# Redesigning a minibinder for a Pseudomonadales cell division protein

The target was a cell division protein from Pseudomonadales.

Target sequence: MQYRSETMRPQLSLFEGMMAQRAMPFCAAPASVEPRPEYLSELSLSGNSEHCHLLLTPILRDLSEADDKRWLTLIAPPGSLSGNWLRDSGLNRQRVIVLHPRNDQSALELACKALGSGCSHTVITWQEKLSNAERNKLRAAASLGQAKGLNIRLGC

Starting binder: DLPLKLKIEGDRAKIIYEGEEIEIPVIDKDGNAKDYRKTIRRLGIDSEENIRFILMLFRAAYEVLNA

Predicted complex (target, then binder):
């Protein structure tokens, strides 16, 4: 009896369910009559530093519990949002991925890949400043993946 | 694009969009519930997805202020 092989089957079923979910056109409404969605949102949090971090917990929790079953993806969150902080914050961690750029990849390049992949419903960046060119790249990638970009500034 | 600022000042919070402000607290002195959807639409924000996002920010601010 291969006990681990049978245990692994539920995870394969989840993967197959994700592939079936991608191939499910039943939720599609006629796109030509829908309002154009906002592919990029920008949120500045201000107040004292403690309030800014306290606000992040319910925001990230709500996003991680979205009806859309795809990932909430955090791109290179600032050091104050440590792995310990994320674990202790009460997020639905089963629906959250943290990605960090490697080698000479920029956070923007990674965010665009995550947005365009179709695997995330929301991709969060943490840039203090976005140029119009950077915004255009994020919007284009979000449109391609039918996802939402969200840039959060923790500024006071 | 939806450029928003969420600001906590003392025991109050504000959402700011294009210079217009919406303040929290949620309920006025007479006990009347505020219709935040109407308030958000007055800012020119009509997309249901954007309205839900801003309502989420209201809930987050309310939770922090009442914790």
């Amino acid at each position: 009896m291969q006990y681990r092989s049978e245990t692994m089957r539920p995870q394969l079923s989840l993967f197959e369910g994700m592939m079936a979910q991608r191939a499910m056109p039943f939720c599609a409404a006629p796109a030509s009559v829908e309002p154009r969605p906002e592919y990029l949102s920008e949120l500045s949090l201000s107040g004292n530093s403690e309030h800014c971090h306290l606000l992040l917990t319910p925001i990230l929790r709500d996003l991680s519990e979205a009806d859309d079953k795809r990932w909430l993806t955090l791109i290179a969150p600032p050091g104050s949002l440590s792995g310990n902080w994320l674990r202790d914050s009460g997020l639905n961690r089963q629906r959250v991925i943290v990605l960090h750029p490697r080698n000479d990849q920029s956070a923007l390049e990674l965010a665009c890949k995550a947005l365009g992949s179709g695997c995330s419903h929301t991709v969060i960046t943490w840039q203090e400043k976005l140029s119009n060119a950077e915004r255009n790249k994020l919007r284009a990638a979000a449109s391609l993946g039918q996802a939402k970009g969200l840039n959060i500034r923790l500024g006071c | 694009d939806l450029p928003l600022k969420l600001k906590i000042e003392g025991d109050r919070a504000k959402i700011i969009y294009e210079g217009e402000e919406i303040e929290i607290p949620v309920i006025d002195k007479d006990g009347n519930a505020k219709d935040y959807r109407k308030t958000i639409r007055r800012l020119g924000i009509d997309s249901e997805e954007n309205i839900r996002f801003i309502l989420m920010l209201f809930r987050a601010a309310y939770e922090v202020l009442n914790a």

All structures and binding effects here were computed rather than measured, and may be mistaken.

1. The predicted outcome of D1S was a gain in binding. The binder's D1 had formed a salt bridge with target R139 but sat near the acidic E38 and E42. Serine gave up the bridge, kept a hydrogen bond to E38 through the backbone, touched L40 and hydrogen bonded to E42. Relief of charge repulsion probably helped. This variant became the current lead.

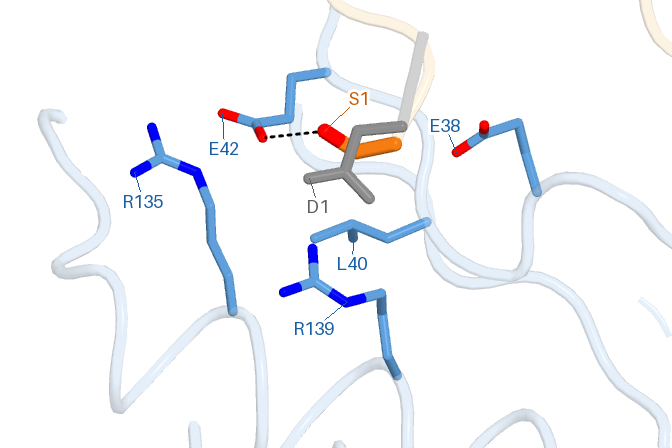
D1S near target E38, E42 and R139, with the old side chain gray, the new one orange and target residues blue. Only one of the repeated predictions is pictured each time, with dashes for its possible hydrogen bonds; the text counts only contacts that most of the models share.

2. Scoring placed I8N far below the current lead in predicted binding. I8, on the binder's first strand, had made a backbone hydrogen bond with target S46 and rested against H51 and L55. The variant could not be placed reliably on the target, suggesting that polar asparagine was a poor substitute at this hydrophobic contact.

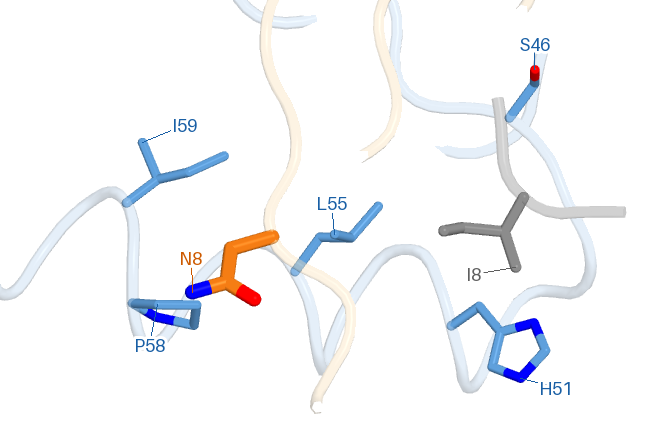
I8N laid onto the earlier pose, with target S46, H51 and L55.

3. Against the target, the G10Y variant was predicted to perform much worse than the current lead. The binder's loop glycine had only grazed target H51, and tyrosine left no dependable binding pose. The ring may have been too bulky, or the loop may have needed glycine's backbone freedom.

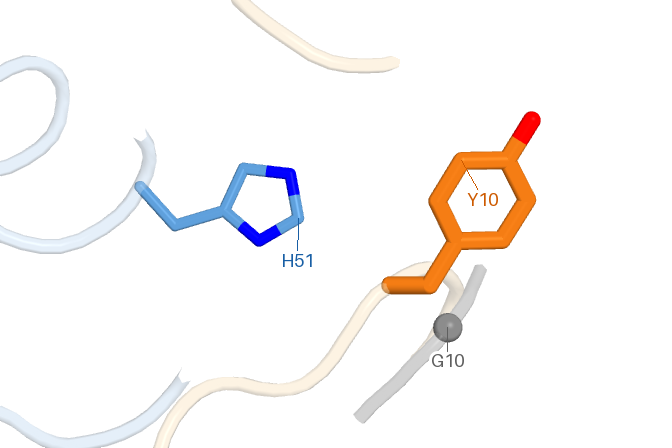
G10Y laid onto the earlier pose, beside target H51.

4. Relative to the current lead, K14Y was expected to bind about the same. Neither side chain at this position on the binder's second strand kept in contact with the target, and the replacement was not retained.

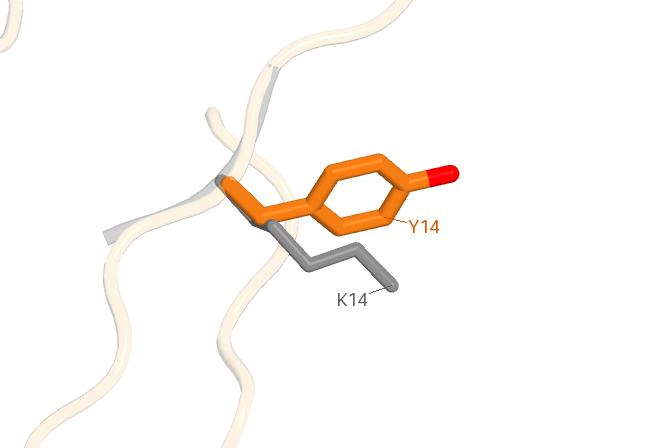
K14Y, with no target residue close enough to draw.

5. Introduced together, L2R and S47Y impaired predicted binding. The binder's L2 had touched target E38 and S41 and formed backbone hydrogen bonds with L40 and E42, whereas arginine merely brushed E42. Binder S1 also lost its hold on L40 and E42. Loop residue Y47 reached target P35 and R36, where serine had made no lasting contact, and binder P3 settled against E42. The loosened strand was a plausible cause, though neither replacement was tested alone.

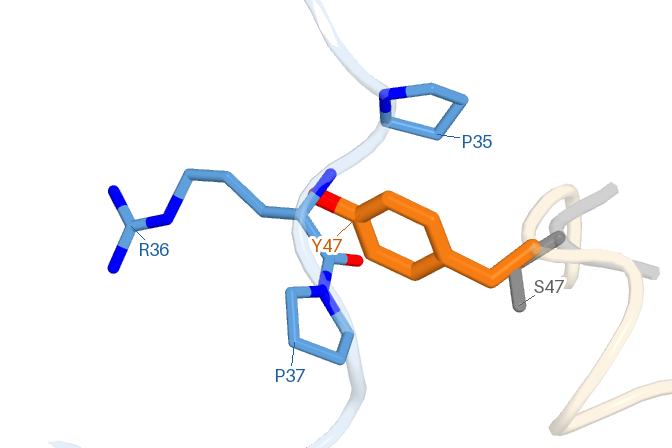
S47Y with target P35, R36 and P37.

6. What K5E with I54V did to modelled binding was improve it. Like the lysine before it, E5 on the binder's first strand lay against target S44, and it added a hydrogen bond to S46. Position 54, in the binder's second helix, had no persistent target contact before or after. The gain could not be assigned to either replacement or to the new bond, and both replacements entered the current lead.

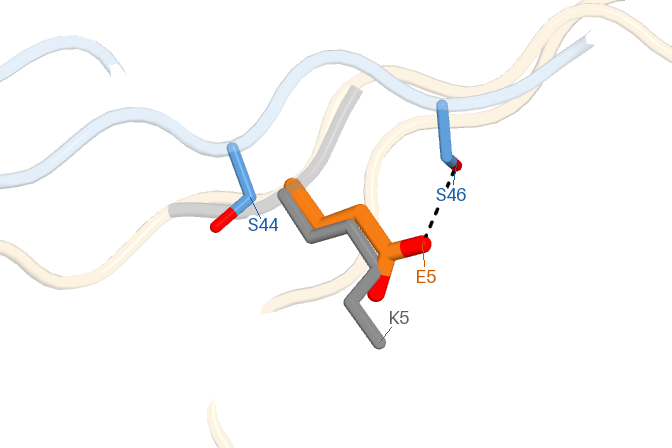
K5E with target S44 and S46.

7. For L57E, the computed outcome was a large loss of binding. L57, in the binder's second helix, had nestled against target L43 and I59, and with glutamate no trustworthy pose emerged. Burying a charge between hydrophobic side chains is costly, which likely explained the result.

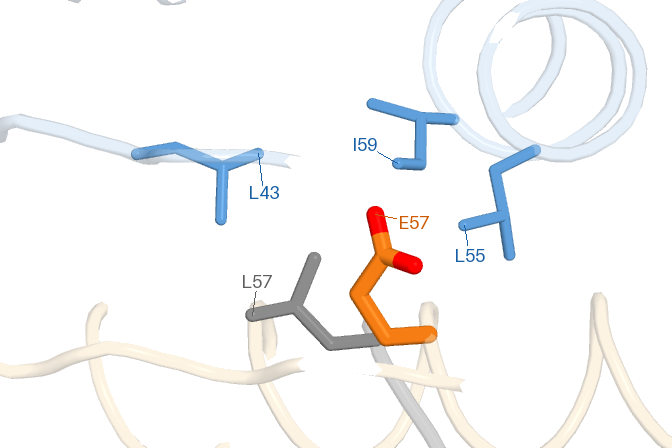
L57E laid onto the earlier pose, with target L43, L55 and I59.

8. Predictions placed P3R above the current lead. The binder's proline had scarcely reached target E42. Arginine formed a salt bridge with it and touched R135, despite the nearby positive charges of R135 and R139, while binder L2 lost contact with S41. Fuller contact with E42 may have helped, as may removing proline, which fits poorly in many strands. P3R was carried forward.

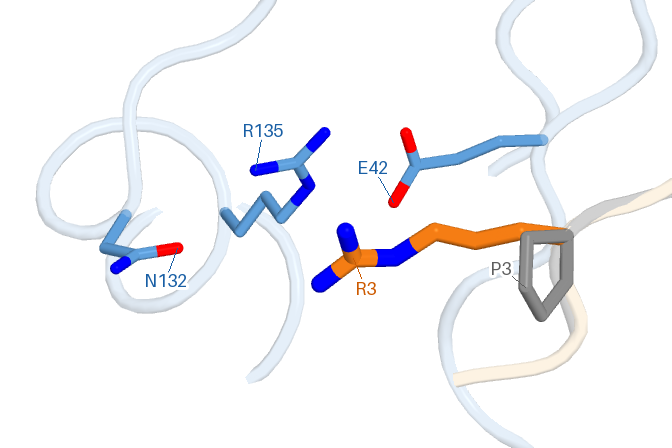
P3R with target E42, N132 and R135.

9. The L6Y variant performed far worse than the current lead in the predictions. Tyrosine kept the binder leucine's backbone hydrogen bonds with target S44 and S46 and its contacts with L45 and L55. On either side, however, binder L2 lost its backbone bond with target L40, and I8 lost its own with S46. The larger ring seemed to strain the pairing of the strands.

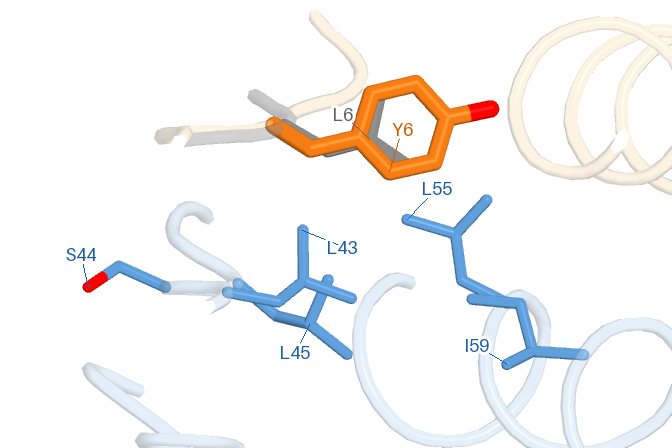
L6Y with target S44, L45 and L55.

10. Compared with the current lead, Y36L probably bound about the same in the model. Neither residue at this site in the binder's first helix engaged the target consistently. Binder N50 picked up a contact with target E38 without evident benefit, and the lead stayed unchanged.

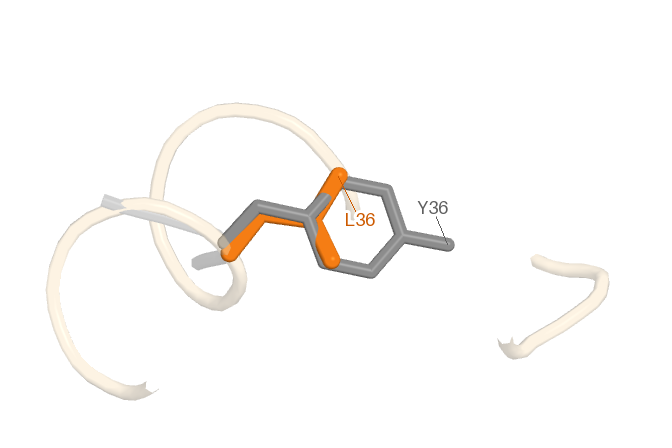
Y36L, with no target residue within drawing range.

11. When introduced into this binder, K7H and A60Q sharply impaired predicted binding. H7 kept lysine's contact with target S46 and added a hydrogen bond. The helical A60 had fitted against target P58 and I59, while glutamine touched L55 and P58 and hydrogen bonded to the L54 backbone. Binder V64 gained contact with target H51, but the L2 bond to target L40, the M56 contact with L63 and the R59 salt bridge with D62 disappeared. Glutamine may have crowded the helix, though the pair left the cause uncertain.

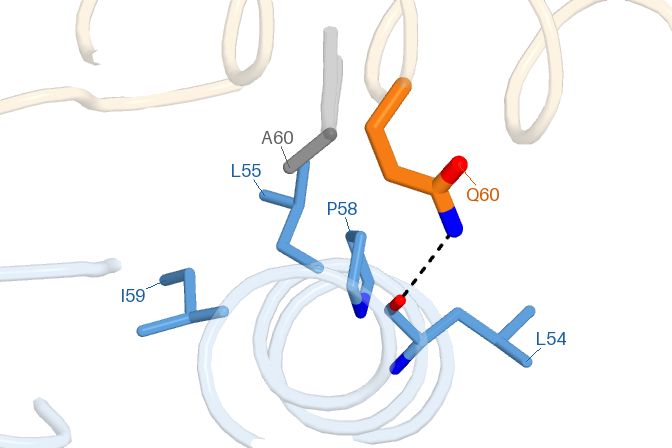
A60Q with target L54, L55, P58 and I59.

12. What I22V did to computed binding was essentially nothing. This position on the binder's third strand made no sustained target contact with either residue. Elsewhere, binder S47 met target P37, and binder E49 formed a salt bridge with R36 while easing away from K148. The replacement was dropped.

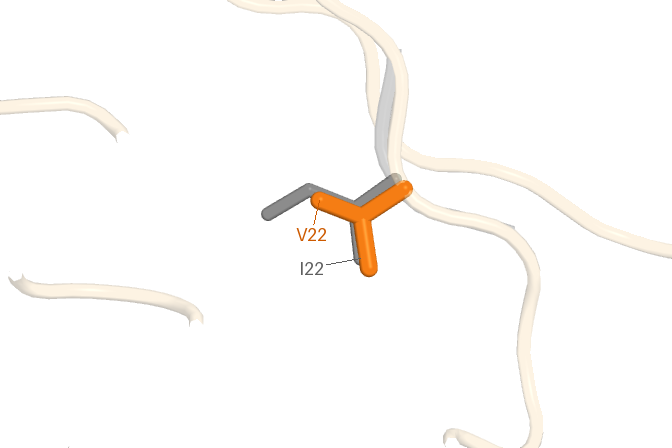
I22V, with no target residue near enough to show.

13. The outcome of E49S was no real change in predicted binding. E49, in the binder's second helix, had leaned on target K148 and formed a salt bridge with it. Serine offered a hydrogen bond instead, so the charge pair appeared dispensable. The current lead kept glutamate.

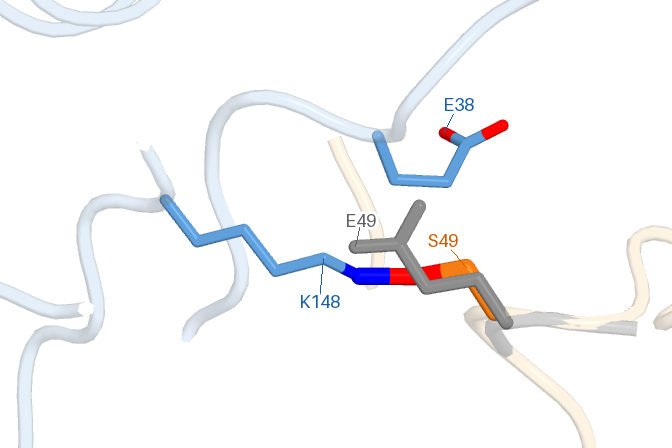
E49S with target E38 and K148.

14. Scoring put E20K roughly level with the current lead for expected binding. The charge reversal fell on the binder's third strand, where neither residue had a regular target partner. Binder E49 again loosened its contact with target K148 and bridged to R36. E20K was not kept.

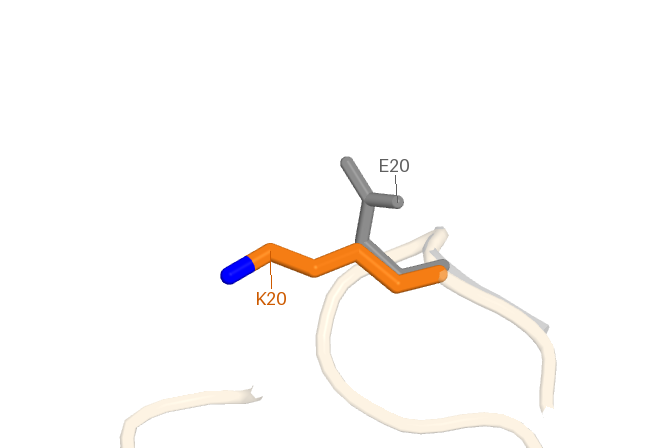
E20K, with no target residue close enough to appear.

15. Against the target, the V26E variant was modelled to perform on par with the current lead. Neither valine nor glutamate in this binder loop maintained a target contact. The same shift of binder E49 toward target R36 recurred, and the lead stood.

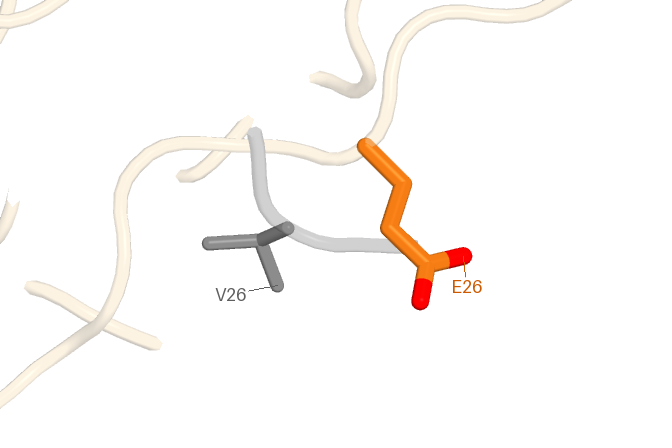
V26E, with the old binder laid onto the new pose and no target residue near enough to draw.

16. Relative to the current lead, E5D was predicted to bind much the same. The shorter aspartate hardly reached target S44 and lost the hydrogen bond to S46, while binder S47 and E49 picked up target P37 and R36. That bond therefore seemed to matter little, making it a doubtful explanation for the gain in variant 6. E5 stayed.

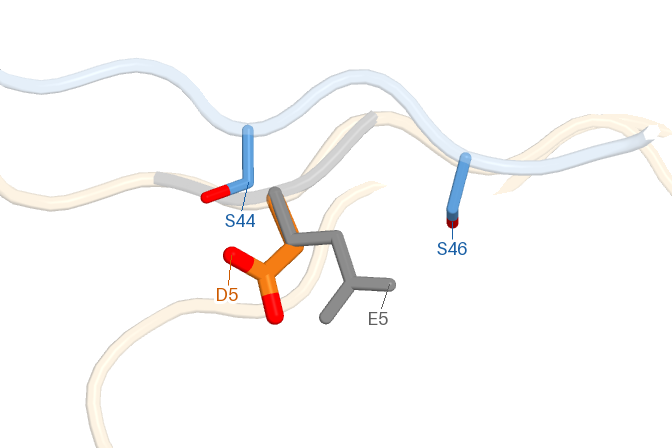
E5D with target S44 and S46.

17. Made together, M56F and A61I greatly impaired modelled binding. In the binder's second helix, methionine had lain against target D62 and L63, whereas phenylalanine met P58, I59 and D62. Isoleucine pressed on target L55, which alanine had only skimmed. The pose shifted: binder L6 traded target L55 for L43, K7 left S46, and L2 lost its backbone bond with L40. Added bulk probably displaced the binder, but either replacement could have been responsible.

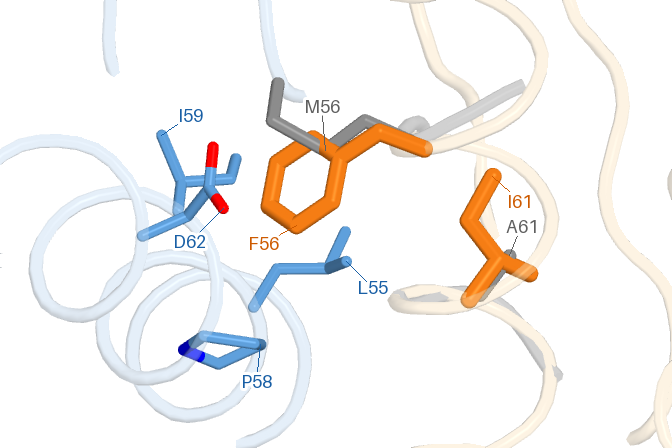
M56F and A61I, with the old binder laid onto the new pose and target L55, P58, I59 and D62 drawn.

18. R3N with E49Q did essentially nothing to predicted binding. Binder N3 still touched target E42 but lacked arginine's salt bridge and its closeness to R135 and R139. Q49 left target K148 to contact E38 and hydrogen bond to its backbone. Binder N50 also met E38, while L2 lost its bond with L40. Gains and losses may have cancelled, but neither salt bridge looked essential. The pair was not adopted.

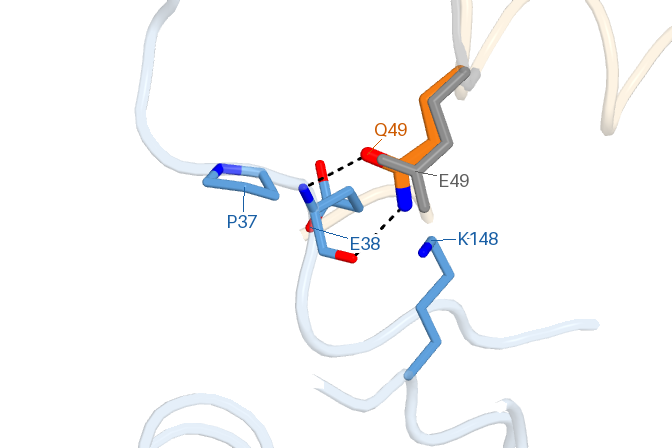
E49Q with target P37, E38 and K148.

The best design came from variant 8 and carried D1S, P3R, K5E and I54V. It was predicted to bind far better than the starting binder, with a confidently modelled interface.

Final binder: SLRLELKIEGDRAKIIYEGEEIEIPVIDKDGNAKDYRKTIRRLGIDSEENIRFVLMLFRAAYEVLNA

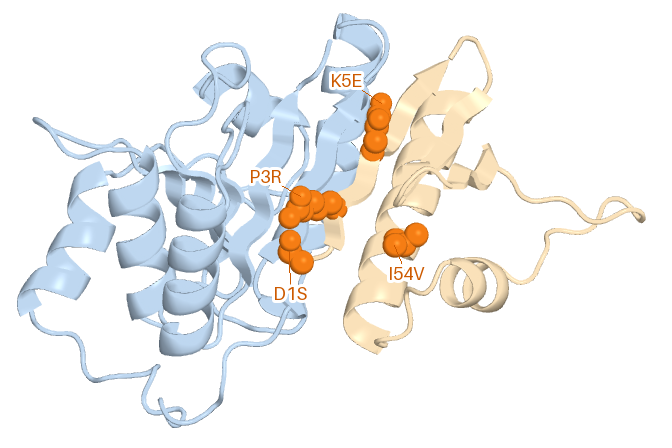
The final complex, with the target pale blue, the binder pale orange and side chains that differ from the start as orange spheres.

For this target, the predictions favored a binder strand whose L2, L4, L6 and I8 paired through the backbone with target L40, E42, S44 and S46. Positions 6 and 8 suited medium aliphatic side chains facing target L55. Near target E42, neutral serine beat aspartate at position 1, and arginine beat proline at position 3, although asparagine served in one paired variant. Position 5 accepted either acidic residue.

The binder's second helix supplied the rest of the hydrophobic face: F53 against target L150, M56 against L63, L57 against L43 and I59, small A60 against P58 and I59, and V64 against L54 and L55. Binder R59 and E63 formed salt bridges with target D62 and R61, while position 49 tolerated neutral polar side chains.

The predictions argued against asparagine at binder position 8, charge at 57 and tyrosine at 6 or 10. Less certainly, since these came in pairs, they disfavored arginine at 2 and extra bulk at 56, 60 and 61. They favored preserving the strand pairing and the snug hydrophobic fit over adding individual contacts.